Nanobody variants against a YodL-like protein

The target is a YodL-like protein from Bacillaceae, or possibly one domain of it. Its binding site consists mostly of loops, with a short stretch of helix and a little strand.

Target sequence: MLEKIIRPKSYTKTYDVTIFQTPQFGQRKGYEKVYRMAVPAQDRMEALNQTFRLFNVPDRMPGDYKGRYITTGDIIFIDEGRRGHFYFRLEPGGWREVNRVIIR

Starting nanobody (VHH): EVQLVESGGGVVQPGRSLRLSCAASGFTISDYIDHWVRQAPGKGLEWIGNIHFGGFKFYNPSLKSLVTISRDDSTNTLYLQMNSLRAEDTAIYYCARINLNKPARSGGFDSWGKGTLVTVSS

Folding the sequences together gives this model.
């Protein structure tokens, strides 16, 4: 009975992550999907940070990645199905949740 | 005109530390993603790390414990601190900026300096 409560935060989940970038750096609209992948992580923030790290280390990027280095202005979409759809933009202070209407 | 000028290279004994500088002109260094790369004699370019807007830093995993990148926005200068140097760290070291509109995997450096030679020798 109580063992169901004991250690839930050690679980690694798989996050469905999609990277959006504008066609050119510095644009504020016209985001396009550039890559989608599964990211194992314990929570959304870890999924975001692992994705950021993966796409900024040249030797670790997927070989079929065609996007730019993930940097400020880029958006990561996390699809948690029935639990929700979450969009985060990278800003100088870190990830900020944004409304999906920003993506065009 | 865009220029990057590396300095601080020289002959250093194994186990010592060295700090390289990269003076930038013609652009604001904090508006770009700036990189350190190196080339050992007879080898290809090896990426060391970068620094992003807001100060986020990423390093080649094989070098992460040995190097630190920093930036001084007031002097428009990029730095590479290297510790516990070994003979295999002998190389020409370059700072470079990327073209912000090119794919990451294209290796799209659009400006870099002439490099500074570091020789690690007894």
């Amino acid at each position: 009975m109580l063992e169901k409560i004991i250690r839930p935060k050690s679980y690694t989940k798989t996050y469905d992550v999609t990277i959006f970038q504008t066609p050119q750096f510095g644009q504020r609209k016209g985001y396009e999907k550039v890559y989608r992948m599964a990211v194992p992580a314990q929570d959304r923030m870890e999924a975001l940070n692992q994705t950021f790290r993966l796409f900024n280390v040249p030797d670790r990027m997927p070989g079929d990645y065609k996007g730019r280095y993930i940097t400020t202005g880029d958006i990561i979409f996390i699809d948690e199905g029935r639990r929700g759809h979450f969009y985060f933009r990278l800003e100088p202070g870190g990830w900020r949740e944004v409304n999906r209407v920003i993506i065009r | 005109e865009v220029q990057l000028v590396e300095s601080g290279g020289g002959v250093v004994q194994p186990g010592r530390s060295l700090r390289l500088s990269c003076a930038a002109s013609g652009f604001t260094i904090s508006d770009y993603i700036d990189h350190w790369v190196r080339q050992a004699p007879g080898k290809g370019l090896e990426w060391i790390g970068n620094i992003h807007f807001g100060g986020f830093k990423f390093y080649n995993p094989s070098l992460k414990s040995l190097v630190t990148i920093s930036r001084d926005d007031s002097t428009n200068t990029l730095y590479l601190q290297m510790n516990s140097l070994r003979a295999e760290d002998t190389a020409i070291y370059y700072c470079a900026r990327i073209n912000l509109n090119k794919p990451a995997r294209s290796g799209g450096f659009d400006s870099w300096g002439k490099g500074t030679l570091v020789t690690v020798s007894s």

Numbering is sequential along each chain, not an antibody scheme. The target's helix presents F52, R53 and N56, while its loops supply F25, much of V57 to T72, and the region around P92. All structures and binding outcomes here come from computation, and none has been measured. Each mutant is made from and compared with the template, the best design so far. Mutations are always in the binder.

1. H35->M, in CDR1, is predicted to bind more weakly. The histidine grazes target Y69, whereas methionine makes no lasting contact, and binder A104 loses its packing against target R68. The starting design remains the template.

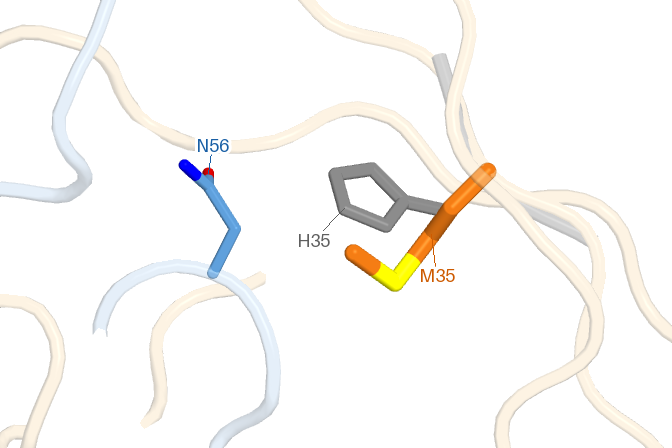
H35->M near target N56, with the old binder laid onto the new pose; close-ups show the old side chain gray, the new one orange and target residues blue. Each close-up shows one of several predicted models, with close polar atoms joined by dashes; the discussion ignores those that don't recur across predictions.

2. L100->F with N101->A, both in CDR3, is disfavored by the calculation. In the template, the leucine rests against target F25 and the asparagine hydrogen-bonds to that residue's backbone. An alanine side chain cannot make this bond, but the mutant has no reliable pose, and either change could be responsible.

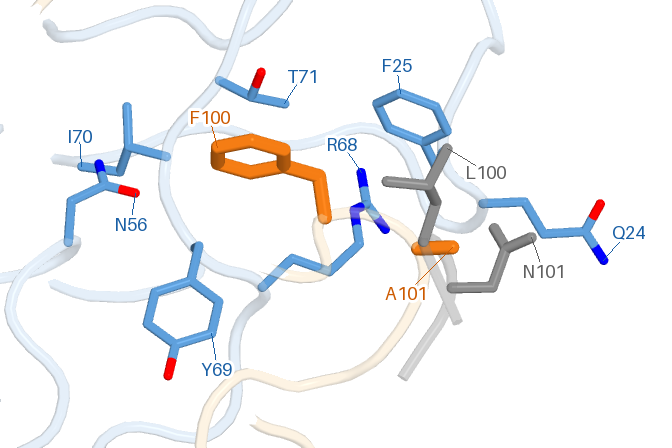
L100->F and N101->A with target Q24, F25, R68 and Y69.

3. F53->Y in CDR2 with I98->K in CDR3 is predicted to bind more tightly. The ring at 53 keeps target T72 and trades target F25 for P92. Lysine lies against target Y69 as isoleucine does, plausibly using its hydrocarbon stem, and binder P61 gains contact with target R60. Neither mutation can be credited alone, and both enter the template.

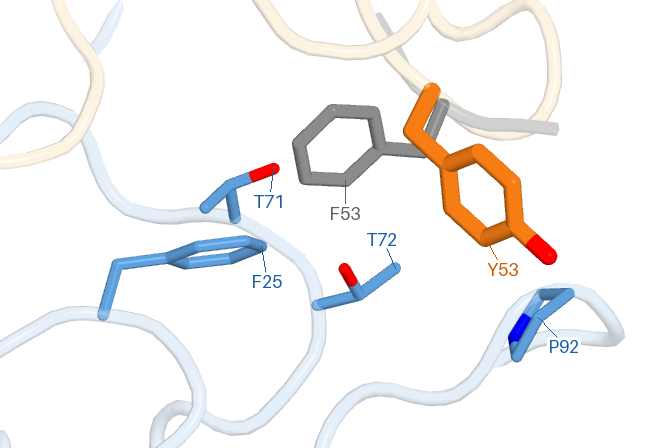
F53->Y with target F25, T71, T72 and P92.

4. With F58->L in CDR2 and N101->F, the modelled interaction gets much weaker. Binder F58 covers target F52, R53 and N56, while binder N101 touches target Q24 and bonds to the F25 backbone. Losing that polar side chain may matter, but the mutant cannot be placed with confidence. The template stays.

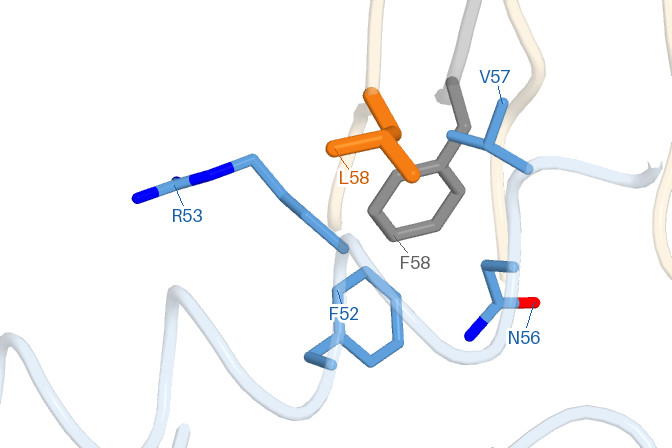
F58->L with target F52, R53, N56 and V57.

5. H35->I is strongly disfavored by the calculation. In the current template the histidine sits against target Y69, and the mutant's position is uncertain. Since methionine also loses ground, this spot probably suits a flat, polar ring better than an aliphatic chain.

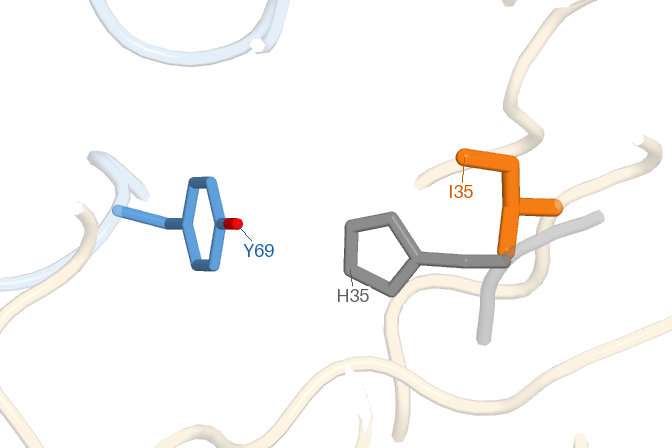
H35->I beside target Y69.

6. A104->P, in CDR3, is predicted to destabilize the complex greatly. Proline keeps alanine's contacts with target M61, R68 and Y69, but the backbone-to-backbone hydrogen bond with target G67 disappears. Proline has no amide hydrogen to donate, which is a likely cause. Other contacts shift too: binder Y53 returns from target P92 to F25, and binder R105 leaves target Y65 and bonds to the target's P58 backbone.

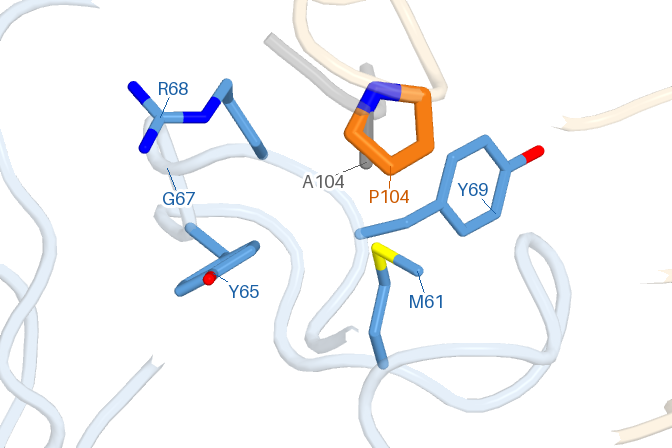
A104->P with target M61, G67, R68 and Y69.

7. For H52->S in CDR2 with R105->W in CDR3, the predicted effect is strongly negative. The histidine touches and hydrogen-bonds to target T71. The arginine lies along target M61, G63 and Y65 and bonds to the G63 backbone. Both sets of contacts are at risk, though no dependable pose shows what replaces them.

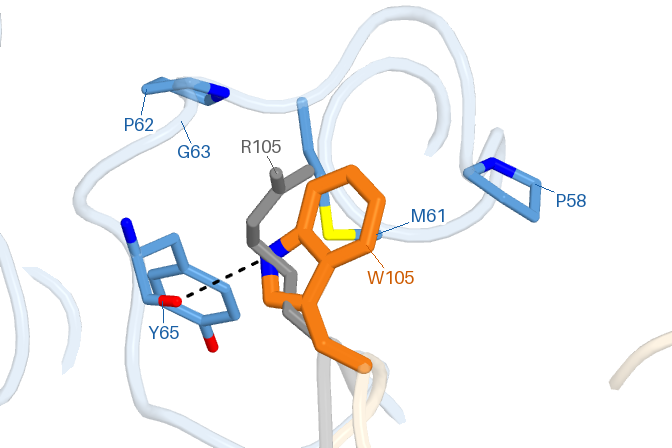
R105->W with target M61, G63 and Y65.

8. The CDR2 mutant N50->R with Y59->R is predicted to bind far more weakly. Where the asparagine only brushes target N56 and Y69, R50 presses against both and hydrogen-bonds to N56. However, R59 loses the tyrosine's faint contact with target V57, and binder H35, W47 and P61 lose target Y69, V57 and R60, respectively. The new bonds seem to come at the expense of the surrounding fit.

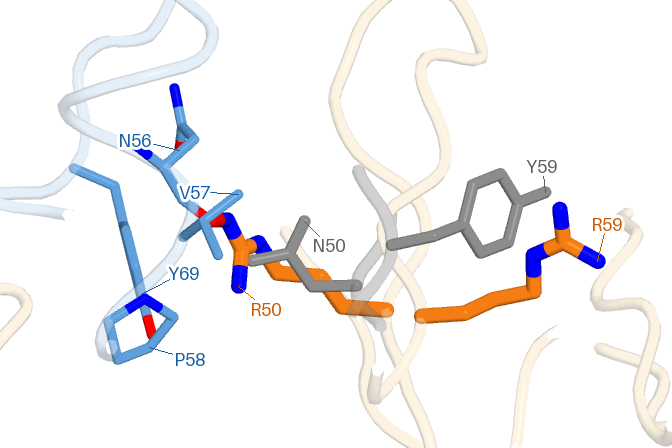
N50->R and Y59->R with target N56, V57, P58 and Y69.

9. F58->W with A104->I is heavily disfavored by the calculation. Both mutations add bulk where the template already meets the target, at its helix and at its M61, R68 and Y69. Crowding is a reasonable guess, but there is no trustworthy structure to check it against.

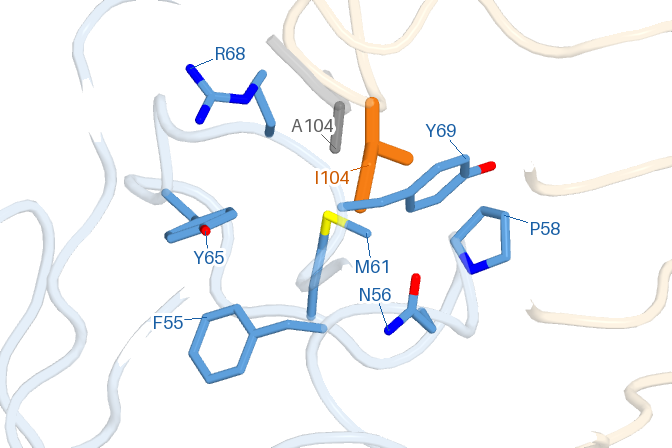
A104->I with target M61, Y65, R68 and Y69.

10. Combining N101->T and A104->L makes the modelled interaction much weaker. Threonine may be too short to reach the target's F25 backbone, and leucine may be too large for alanine's place beside target M61 and Y69. With the pose unresolved, both ideas remain conjecture.

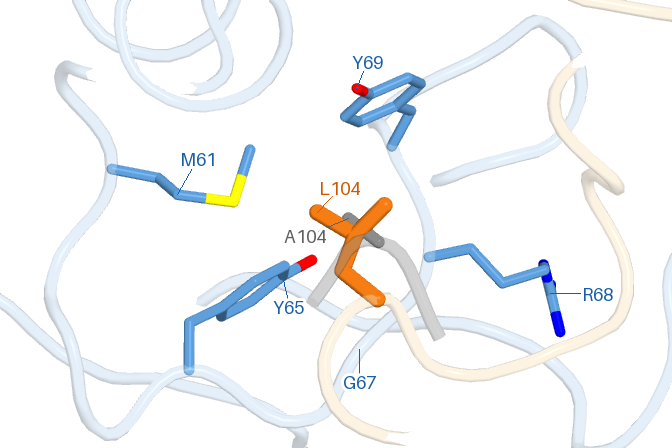
A104->L with target M61, G67, R68 and Y69.

11. F56->R in CDR2 with R105->H has a large negative predicted effect. The phenylalanine spans target F52 and L90, whereas arginine retains only F52. Binder H105 still meets target M61, G63 and Y65, but bonds to the backbone of target P62 instead of G63. Either the reduced hydrophobic cover or the moved bond could contribute.

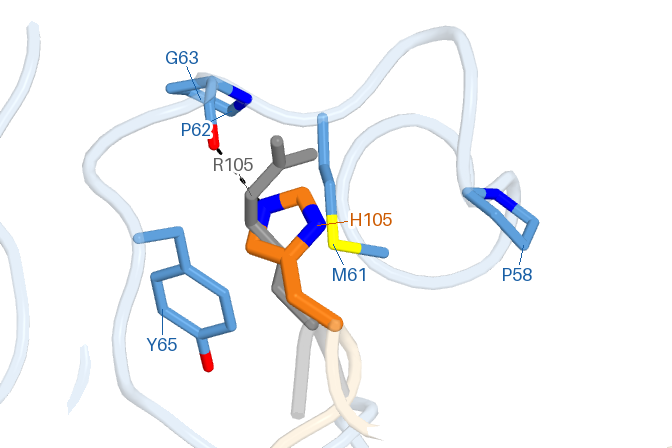
R105->H with target M61, P62, G63 and Y65.

12. Y53->I with N101->I is predicted to destabilize the complex severely. It removes the ring lying against target T72 and P92, along with the amide that bonds to the target's F25 backbone. No convincing pose emerges. Every N101 replacement so far has fared poorly, but always alongside another mutation.

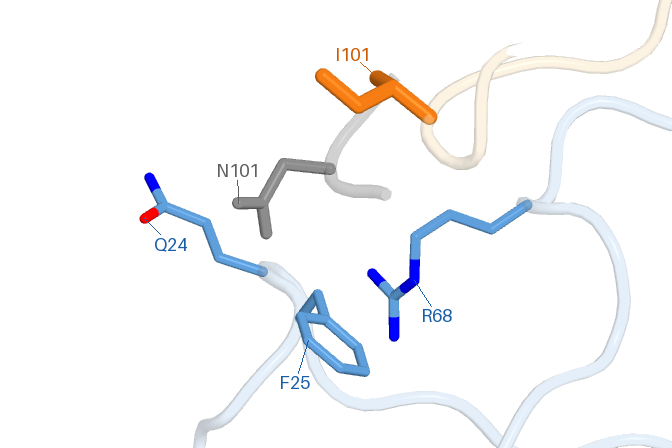
N101->I with target Q24, F25 and R68.

13. F58->V is predicted to bind much more tightly. Valine reaches the same target residues as phenylalanine: F52, R53 and N56. Nearby, binder N50 gains a hydrogen bond to target N56, the binder's Y53 backbone bonds to target T72, and binder F56 reaches target E91. A compact side chain may let CDR2 settle closer. Leucine is also smaller than phenylalanine, but N101->F obscures its effect in mutant 4. V58 joins the template.

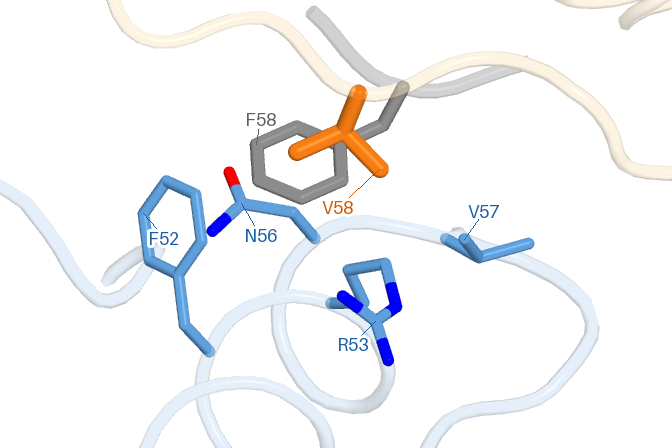
F58->V with target F52, R53, N56 and V57.

14. With N50->T, the modelled interaction gets far weaker. The template's asparagine hydrogen-bonds to target N56, while the mutant has no well-defined pose. Taken with the arginine in mutant 8, this suggests that length and geometry matter here as well as the ability to bond.

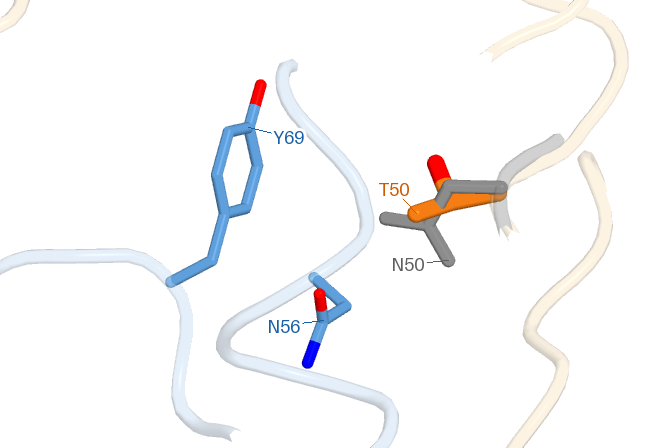
N50->T with target N56 and Y69, the mutant laid onto the template's pose.

15. I33->P in CDR1 with V58->T is strongly disfavored by the calculation. The isoleucine contacts target Y69 and T71, and the valine lies on the target's helix. Proline may distort CDR1, and threonine puts a hydroxyl in place of a methyl group. The mutant's placement is too uncertain to test either idea.

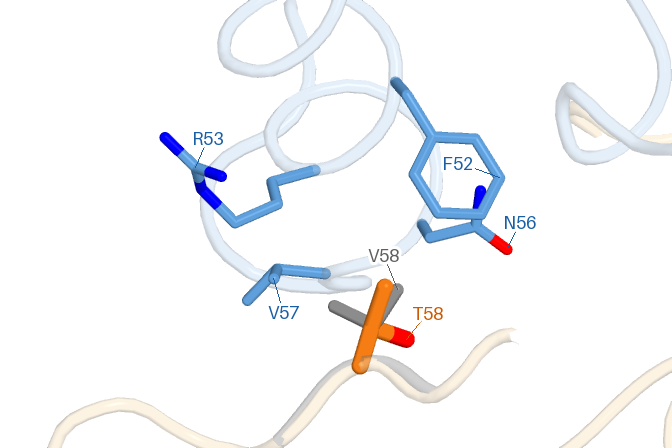
V58->T with target F52, R53 and N56, the mutant laid onto the template's pose.

16. D34->M in CDR1 with N99->D in CDR3 is predicted to stabilize the complex. Neither position touches the target consistently, before or after, so the contacts do not explain the gain. Both mutations are carried into the template.

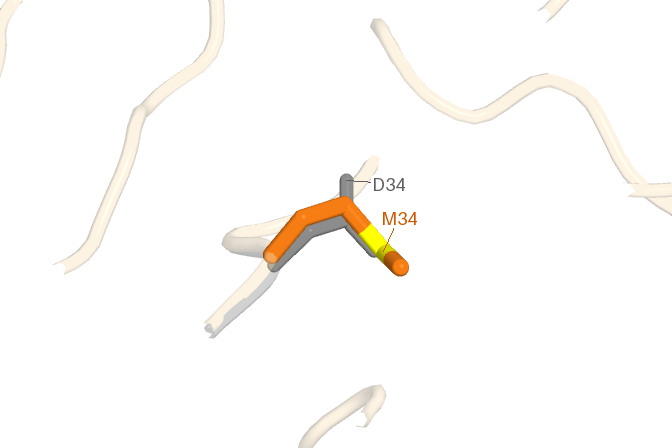
D34->M, with no target residue close enough to be drawn.

17. V58->Q with R105->F is predicted to bind much more weakly. Glutamine brings a longer, polar chain to valine's place on the target's helix, and phenylalanine cannot reproduce arginine's bond to the target's G63 backbone. Either could hurt, though the new contacts cannot be modelled reliably. The template is unchanged.

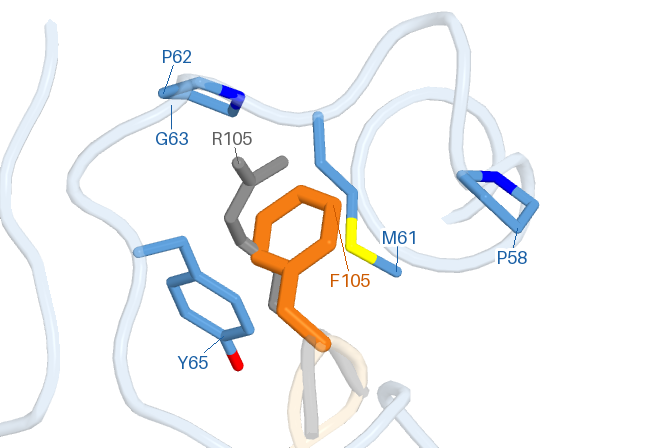
R105->F with target M61, G63 and Y65.

The best design is mutant 16, which carries D34->M, F53->Y, F58->V, I98->K and N99->D. It is predicted to bind far more tightly than the start, and its interface is modelled with confidence.

Final sequence: EVQLVESGGGVVQPGRSLRLSCAASGFTISDYIMHWVRQAPGKGLEWIGNIHYGGFKVYNPSLKSLVTISRDDSTNTLYLQMNSLRAEDTAIYYCARKDLNKPARSGGFDSWGKGTLVTVSS

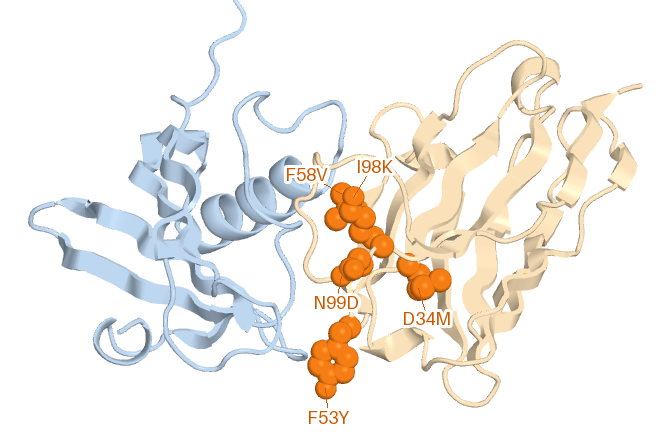
The whole final complex, with the target pale blue, the binder pale orange and the side chains that differ from the start as orange spheres.

On and around the target's helix, the predictions favor a compact hydrophobic residue at binder position 58, where valine gives the only gain traced to a single mutation. They also favor keeping binder N50 and H52 as hydrogen-bond partners for target N56, with H52 bonding to target T71 as well. Aromatic rings flank this patch: binder F56 covers target F52, L90, E91, P92 and G94, and binder Y53 meets target T72 and P92. Framework residues W47 and P61 of the binder add packing around target V57, although neither is varied here.

Along the target's loops, the favored design surrounds target Y69 with binder I33, H35, K98 and A104. Histidine is preferred at 35, and 104 appears to need a small residue with a free backbone NH for target G67. Hydrophobic L100 of the binder rests on target F25, while binder N101 and R105 offer polar side chains to the target backbone at F25 and G63. Much of this evidence comes from paired mutations, so most individual preferences are tentative.

The predictions argue against aliphatic replacements at binder position 35, proline or added bulk at 104, threonine at 50, and giving up the side chains that bond to the target's backbone. They also disfavor gaining hydrogen bonds at the cost of neighboring packing.